# A minibinder for a NifU-domain protein, edit by edit

Our target is the NIF system FeS cluster assembly NifU N-terminal domain-containing protein.

Here is its sequence: MNLDDIYREEILEHNQSPRNYGHLEHPTKSAGLLNPTCGDQIKLDLIIKDGRIEEICFSGQGCSISMASASMLTEAVKGKTVDEALSLVSNFKAFLAGGTSDVPLGDLEALHGASQFPSRVKCATLAHNVLEKAIADSTPEQ

And here is the starting minibinder: NELERAIREKGRGLRRAARTFRKFRAMGQISEPVRKLMRSAESLFAQILATDDPKRAERLVGLLHITLEDLAGAFADIREKIAEEEEEAAQ

Predicted complex (target, then binder):
Amino acid sequence: MNLDDIYREEILEHNQSPRNYGHLEHPTKSAGLLNPTCGDQIKLDLIIKDGRIEEICFSGQGCSISMASASMLTEAVKGKTVDEALSLVSNFKAFLAGGTSDVPLGDLEALHGASQFPSRVKCATLAHNVLEKAIADSTPEQ
Amino acid sequence: NELERAIREKGRGLRRAARTFRKFRAMGQISEPVRKLMRSAESLFAQILATDDPKRAERLVGLLHITLEDLAGAFADIREKIAEEEEEAAQ
């Protein structure tokens, strides 16, 4: 089995059964971004308590890889501390850039196939950039 | 048949890209990853046409859709490279 078969099979599985898809009624953090190359738009809603991501949902619309990556990311960071989630994001971006990951990436490892194409890398990292933006937001909690 | 129409619709976009691709090939810009994507798409088309199992066909169409999105991205990257090279040559 070659890595391209695993890559597309995982994307298909996450597109058909997305994890954490929806909205949170009372998020403590929210952010969204649009990918100007393809017009994909991803939003994340988070509930962060005591520096830990207790709840996370994603919504929006986009290509198969951006939606799958959001599904994989939300699954990977739910229940983790903010620092652990940011470390995962940094390691995933390094992984796509040809490096290695010091932390387990879960299903996100399947997205290595995107590293060959700059436009696919932009799609694969969109949700990750949204997560960074949401965490960096200094807006007080309600 | 709905499946055949969807395949033809994606195929039209791929044929347009293939014409740009042939022009770009003369410039030495077609990498092995792009060639591999093209081979994967061709294999998926053949498998879809060969199967009489609707569940298998549906799964193969899903995989083809993802492959075609990757190809569209790869050709967008190639078009961007061509535009950059033309801009540099004009300076």

Structures and outcomes alike are computed, not measured: each change in binding reflects how a structure prediction model rates that variant's interface.

## The middle of the binder's third helix

We begin with Asp70Phe, which ranks lower than the starting design. The binder's Asp70 hydrogen-bonds to target Tyr7, forms a salt bridge with Arg8 and lies against Arg120. Phenylalanine reaches greasy target residues, including Ile6, Ile65 and Phe117, but gives up the polar bonds. The binder also shifts, breaking the salt bridge from its Lys36 to target Asp4. Apparently the new packing does not repay those losses, and the starting design remains the current lead.

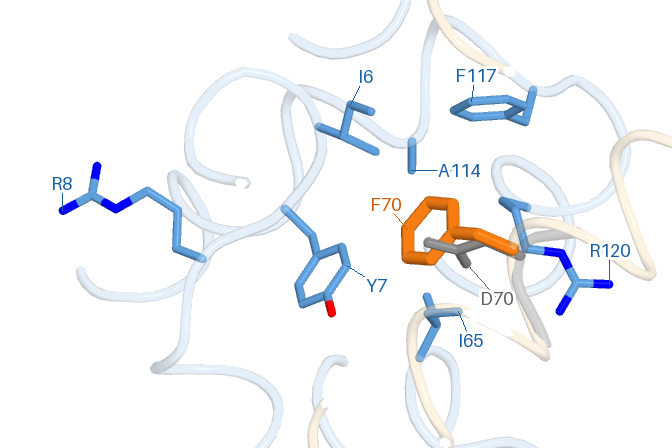
Asp70Phe is shown with the old side chain in gray, the new one in orange, and target residues including Tyr7, Arg8 and Phe117 in blue. Dashes in these pictures mark polar contacts in a single prediction; only those that persist from model to model count as bonds in the text.

Round two combines Arg59Met/Glu69Met and gives a far poorer predicted binder. In the current lead, Arg59 pairs with target Glu9 and rests on Leu12, while Glu69 sits against target Cys63 and hydrogen-bonds to both the backbone and side chain of Ser64. With two methionines, the model cannot place the binder reliably, and this round alone cannot tell us which edit is responsible.

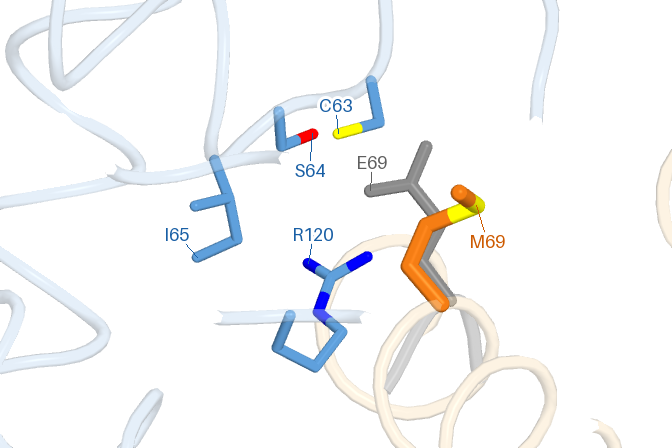
Glu69Met from round two appears beside target Cys63, Ser64, Ile65 and Arg120.

Round three takes Glu69Met alone, and it too ranks far lower. The bonds to target Ser64 vanish, and methionine only grazes Arg120. This edit is therefore enough for a large drop, probably because methionine has the reach of glutamate without the carboxylate that accepts those hydrogen bonds.

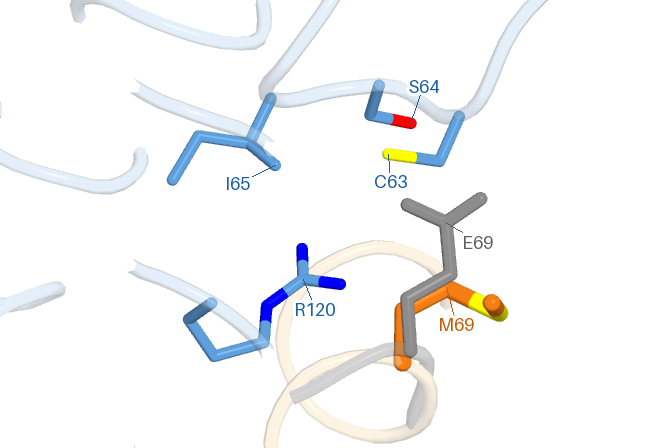
The single edit Glu69Met is drawn with target Cys63, Ser64, Ile65 and Arg120.

Next comes Asp70Arg, a far poorer predicted binder. There is no dependable pose to inspect, so we reason from the old contacts. A long, positive side chain replaces a short acid beside target Arg8 and Arg120, making repulsion and crowding plausible causes.

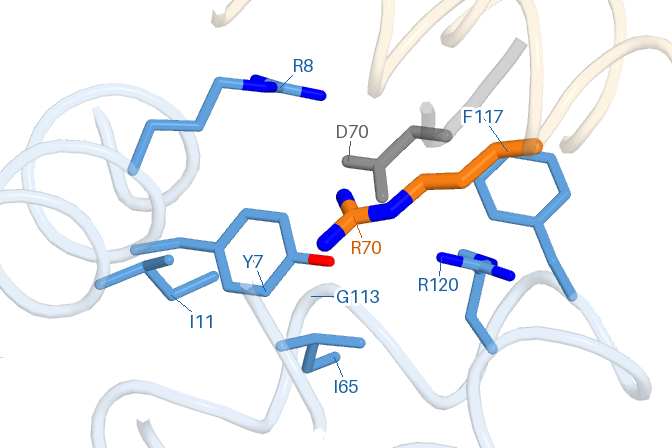
Asp70Arg is laid onto the earlier design's pose, among target residues including Tyr7, Arg8 and Arg120.

## Around target Leu12, Phe117 and Ser119

In round five, Leu37Pro/Leu63Met ranks lower. On the binder's second helix, proline still touches target Phe117 as leucine did, though proline tends to strain a helix. On the third helix, methionine keeps Leu63's contacts with target Arg8 and Glu9 but loses Leu12. Binder Glu69 and Asp70 gain salt bridges to target Arg120, yet strain or lost packing may outweigh them.

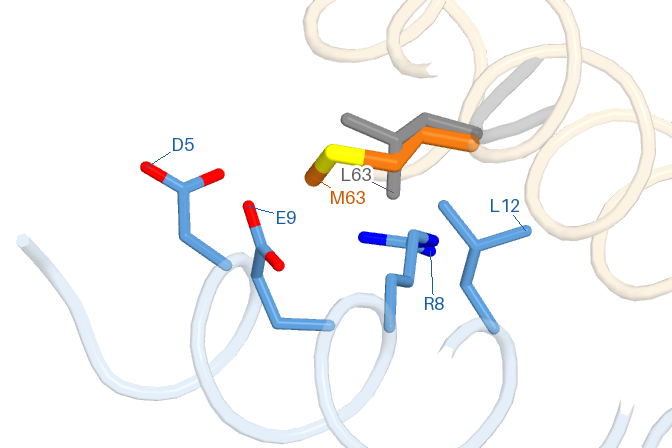
Leu63Met is shown with target Asp5, Arg8, Glu9 and Leu12.

With Leu37Met/Ile66Leu, we get a far poorer predicted binder. Position 37 again stays on target Phe117, while position 66 keeps Arg8 and Ile11 but lets go of Leu12. Elsewhere, binder Asp70 gains a salt bridge to target Arg120 and loses its hold on Tyr7. We cannot separate the two edits, but the pair suggests that even swaps among hydrophobic residues can unsettle nearby polar bonds.

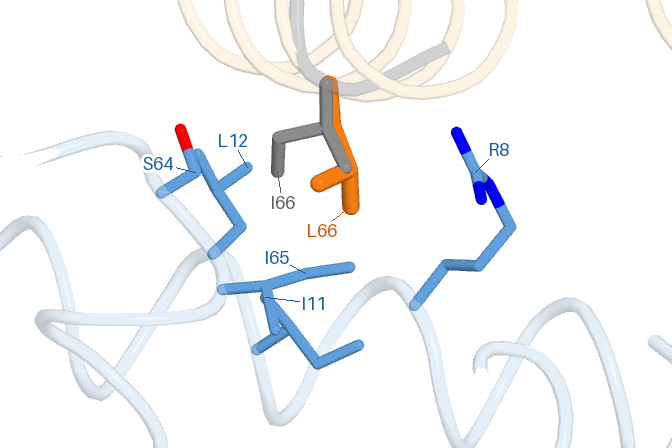
Ile66Leu appears with target residues including Arg8, Ile11 and Leu12.

Round seven, Glu69Tyr/Asp77Tyr, ranks far lower. Both original acids hold target serines: Glu69 bonds to Ser64, and Asp77 bonds to the backbone and side chain of Ser119 while leaning on Pro118. The variant finds no convincing placement. Bulky tyrosines presumably cannot reproduce that geometry, although Asp77's own share is unknown.

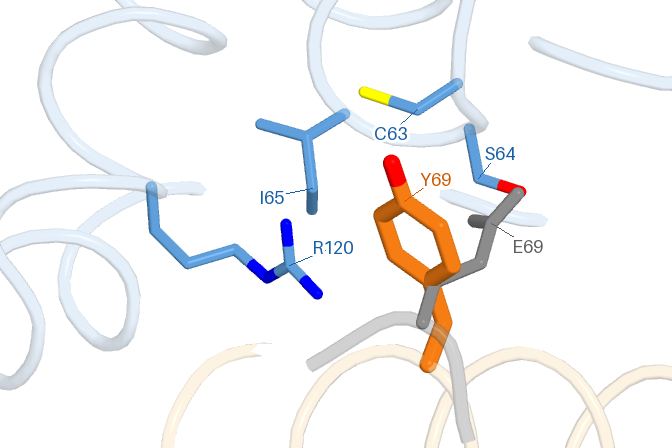
Glu69Tyr is drawn beside target Cys63, Ser64, Ile65 and Arg120.

## The rim and the surfaces beyond it

Lys36Gln/Ala89Glu leaves the ranking about where it was. Glutamine gives up the salt bridge to target Asp4, and binder position 89 has no lasting contact with the target before or after. That bridge seems dispensable, as exposed charge pairs often are.

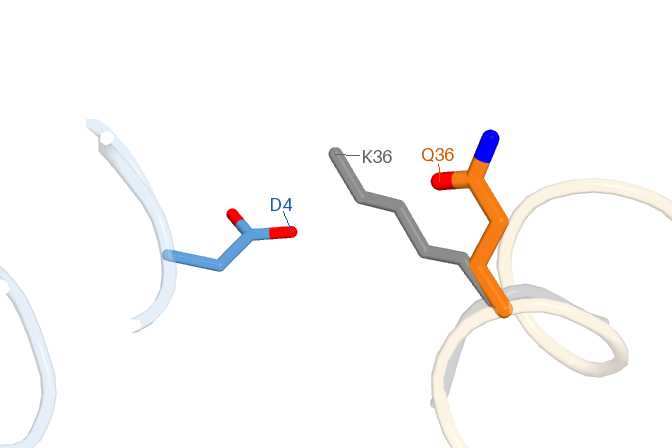
Lys36Gln is shown with target Asp4.

Round nine brings Pro33Asp/Ala74Leu, a poorer predicted binder. Both positions still meet target Phe117, but position 33 loses Gln116, and binder Asp70 no longer lies against target Arg120. A charge beside the aromatic ring could be the trouble, or the extra bulk at 74, or both.

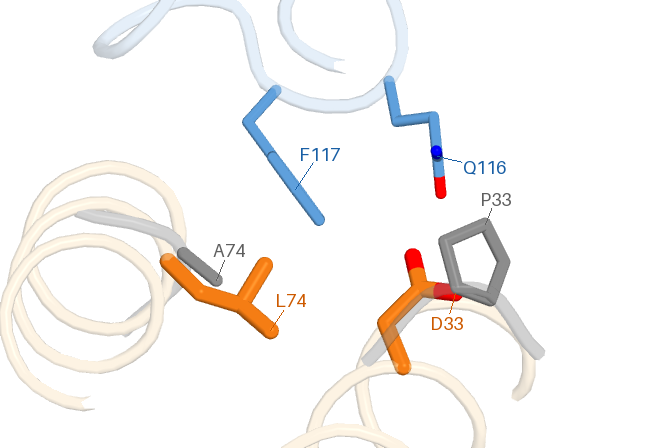
Pro33Asp/Ala74Leu appears with target Gln116 and Phe117.

For Arg12Ile/Glu58Arg, the ranking is essentially unchanged. These binder positions, on the first and third helices, make no persistent target contact in either form, which fits the result. The starting design is still the current lead.

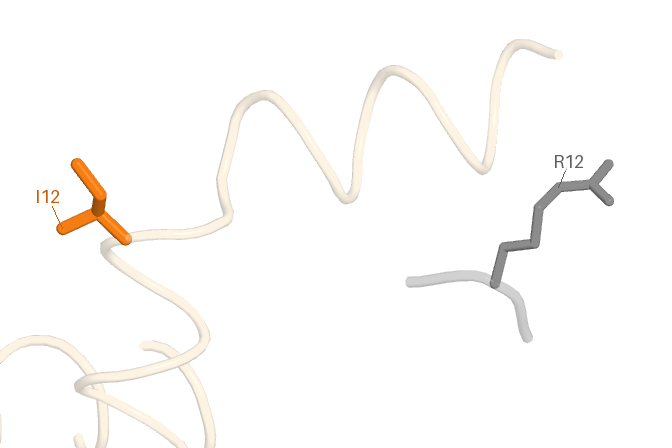
Arg12Ile is shown with the old binder laid onto the new pose and no target residue near enough to draw.

Round eleven tries Arg59Tyr, which ranks about level with the current lead. Tyrosine trades the salt bridge to target Glu9 for a hydrogen bond and packing, and it stays against Leu12. A positive charge appears unnecessary here.

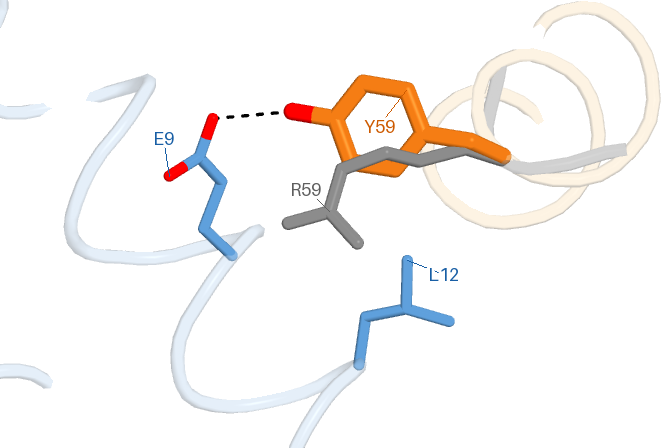
Arg59Tyr is drawn with target Glu9 and Leu12.

Then we have Ser40Asp/Arg59His, a better predicted binder. Ser40, on the binder's second helix, had no regular partner on the target; aspartate forms a salt bridge with Arg8, despite the like charge of target Asp4 nearby. Binder Asp70 meanwhile loses its own bridge to that arginine. Histidine, much like tyrosine, hydrogen-bonds to target Glu9 and rests on Leu12. The new bridge is a tempting explanation, but neither edit is tested alone. Both are carried forward in the current lead.

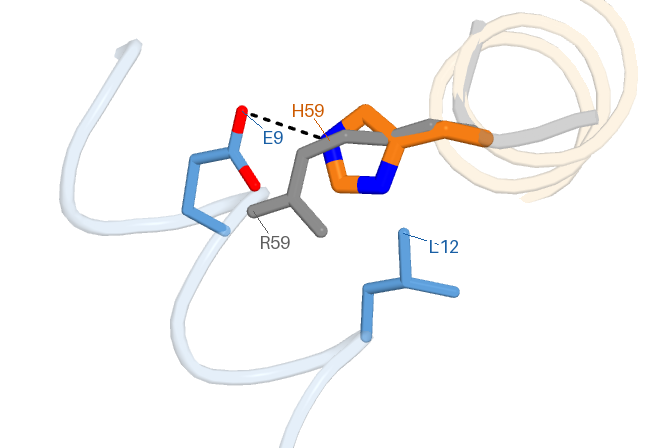
Arg59His is drawn with target Glu9 and Leu12.

Added to that design, Ala76Ile makes no real difference to the ranking. Alanine had no consistent contact from this spot on the third helix, and isoleucine merely brushes target Thr37, probably too lightly to matter. The edit is not kept.

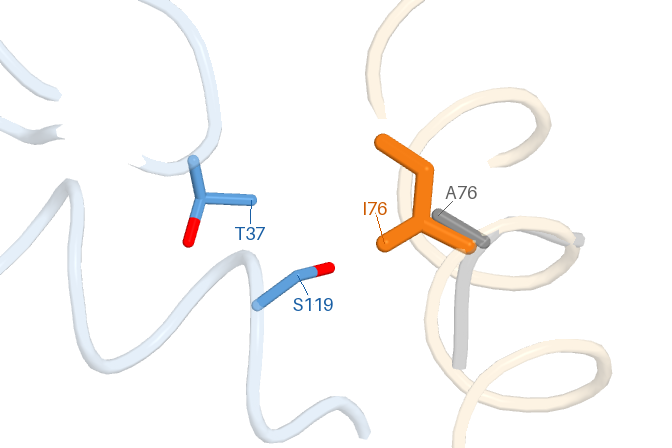
Ala76Ile appears with target Thr37 and Ser119.

## The binder's third and first helices

Round fourteen repeats Asp70Phe in the new background, and it ranks lower. Phenylalanine settles among target Ile11, Ile65, Ala114 and Phe117, but the hydrogen bond to Tyr7 goes, as does the packing of binder Thr67 against target Arg8. This time Asp70 has no salt bridge to lose, which points to the Tyr7 bond, or the small size of aspartate, as what matters.

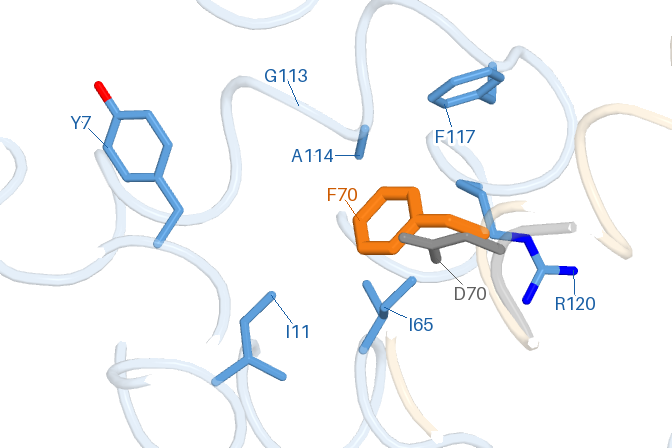
Asp70Phe is shown among target residues including Tyr7, Ile11, Ile65 and Phe117.

Glu69Tyr, now by itself, is a far poorer predicted binder. The ring still touches target Cys63, but the hydrogen bonds to Ser64 are gone. Methionine lost the same bonds, so contact alone seems unable to stand in for the carboxylate.

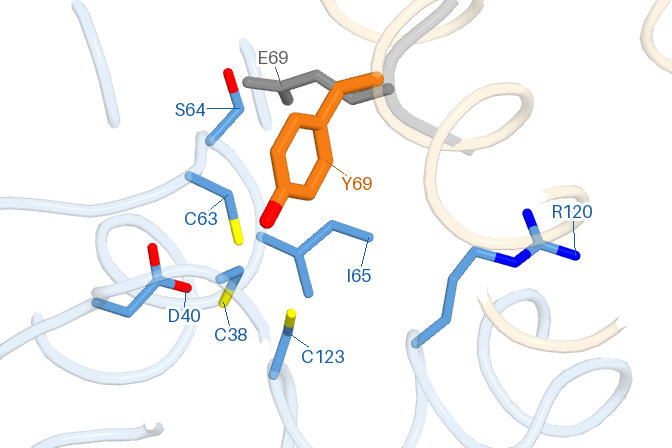
Glu69Tyr appears among target residues including Cys38, Cys63, Ser64 and Cys123.

In round sixteen, Ile66Asn ranks far lower. Isoleucine lay against target Arg8, Ile11 and Leu12; with asparagine, the binder's placement becomes uncertain. A small polar amide is likely a poor cover for that greasy patch, and the earlier pair containing Ile66Leu hints that shape may count too.

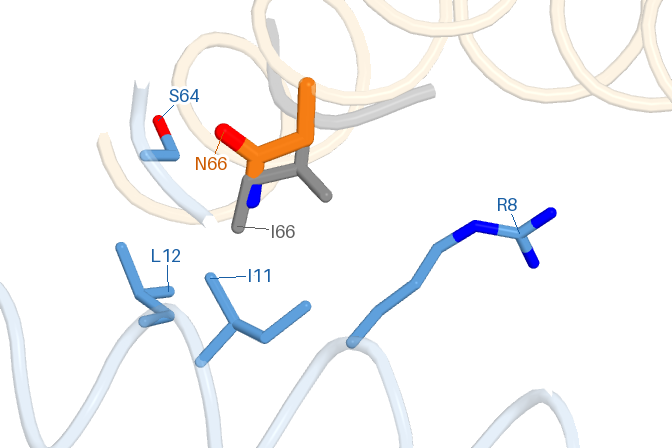
Ile66Asn is laid onto the earlier design's pose beside target Arg8, Ile11, Leu12 and Ser64.

Round seventeen is Gly13Ala, and it gives a far better predicted binder. The contacts do not explain this, since neither residue at this first-helix position steadily touches the target. Alanine favors a helix much more than glycine does, so it may steady the binder's fold, but that is an inference. The edit joins the current lead.

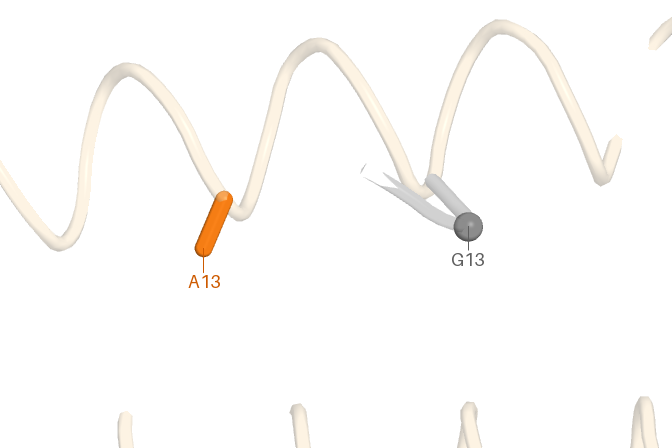
Gly13Ala is shown with the old binder laid onto the new pose and no target residue close enough to draw.

## The interface as a whole

The best design overall carries Gly13Ala/Ser40Asp/Arg59His. It ranks far higher than the start, and the model is confident in its interface.

Here is its sequence: NELERAIREKGRALRRAARTFRKFRAMGQISEPVRKLMRDAESLFAQILATDDPKRAEHLVGLLHITLEDLAGAFADIREKIAEEEEEAAQ

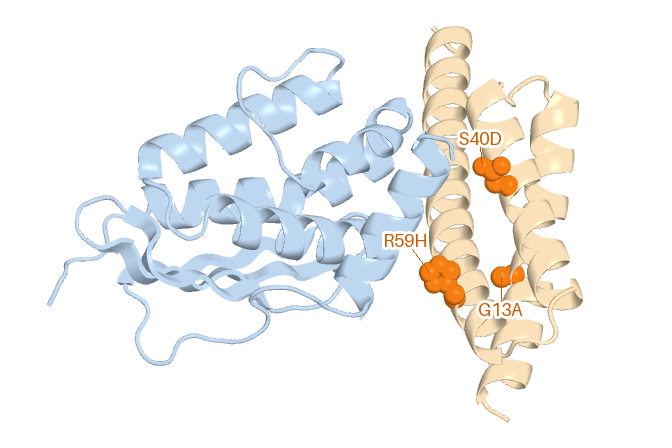
The whole final complex has the target in pale blue, the binder in pale orange, and the side chains of Gly13Ala/Ser40Asp/Arg59His as orange spheres.

So what does this target want? The predictions favor a row of hydrogen-bonding acids along the binder's third helix: Glu69 for target Ser64, Asp70 for target Tyr7 and, on less direct evidence, Asp77 for target Ser119. Beside them, they favor hydrophobic side chains, with Ile66 covering target Ile11 and Leu12, and Leu63 also reaching Leu12. Binder Pro33, Leu37 and Ala74 provide a nonpolar surface for target Phe117, though they are only ever edited in pairs.

The rim allows more freedom. Binder position 59 accepts arginine, tyrosine or histidine, each bonding to target Glu9 while touching Leu12, and the histidine is favored together with an aspartate at 40 that faces target Arg8. Away from the interface, alanine is strongly preferred to glycine at binder position 13.

The predictions argue against hydrophobic or aromatic replacements at binder positions 69 and 70, a positive charge at 70, and a small polar residue at 66. They also suggest caution with any edit, however conservative, that pulls the binder off target Leu12 or Tyr7.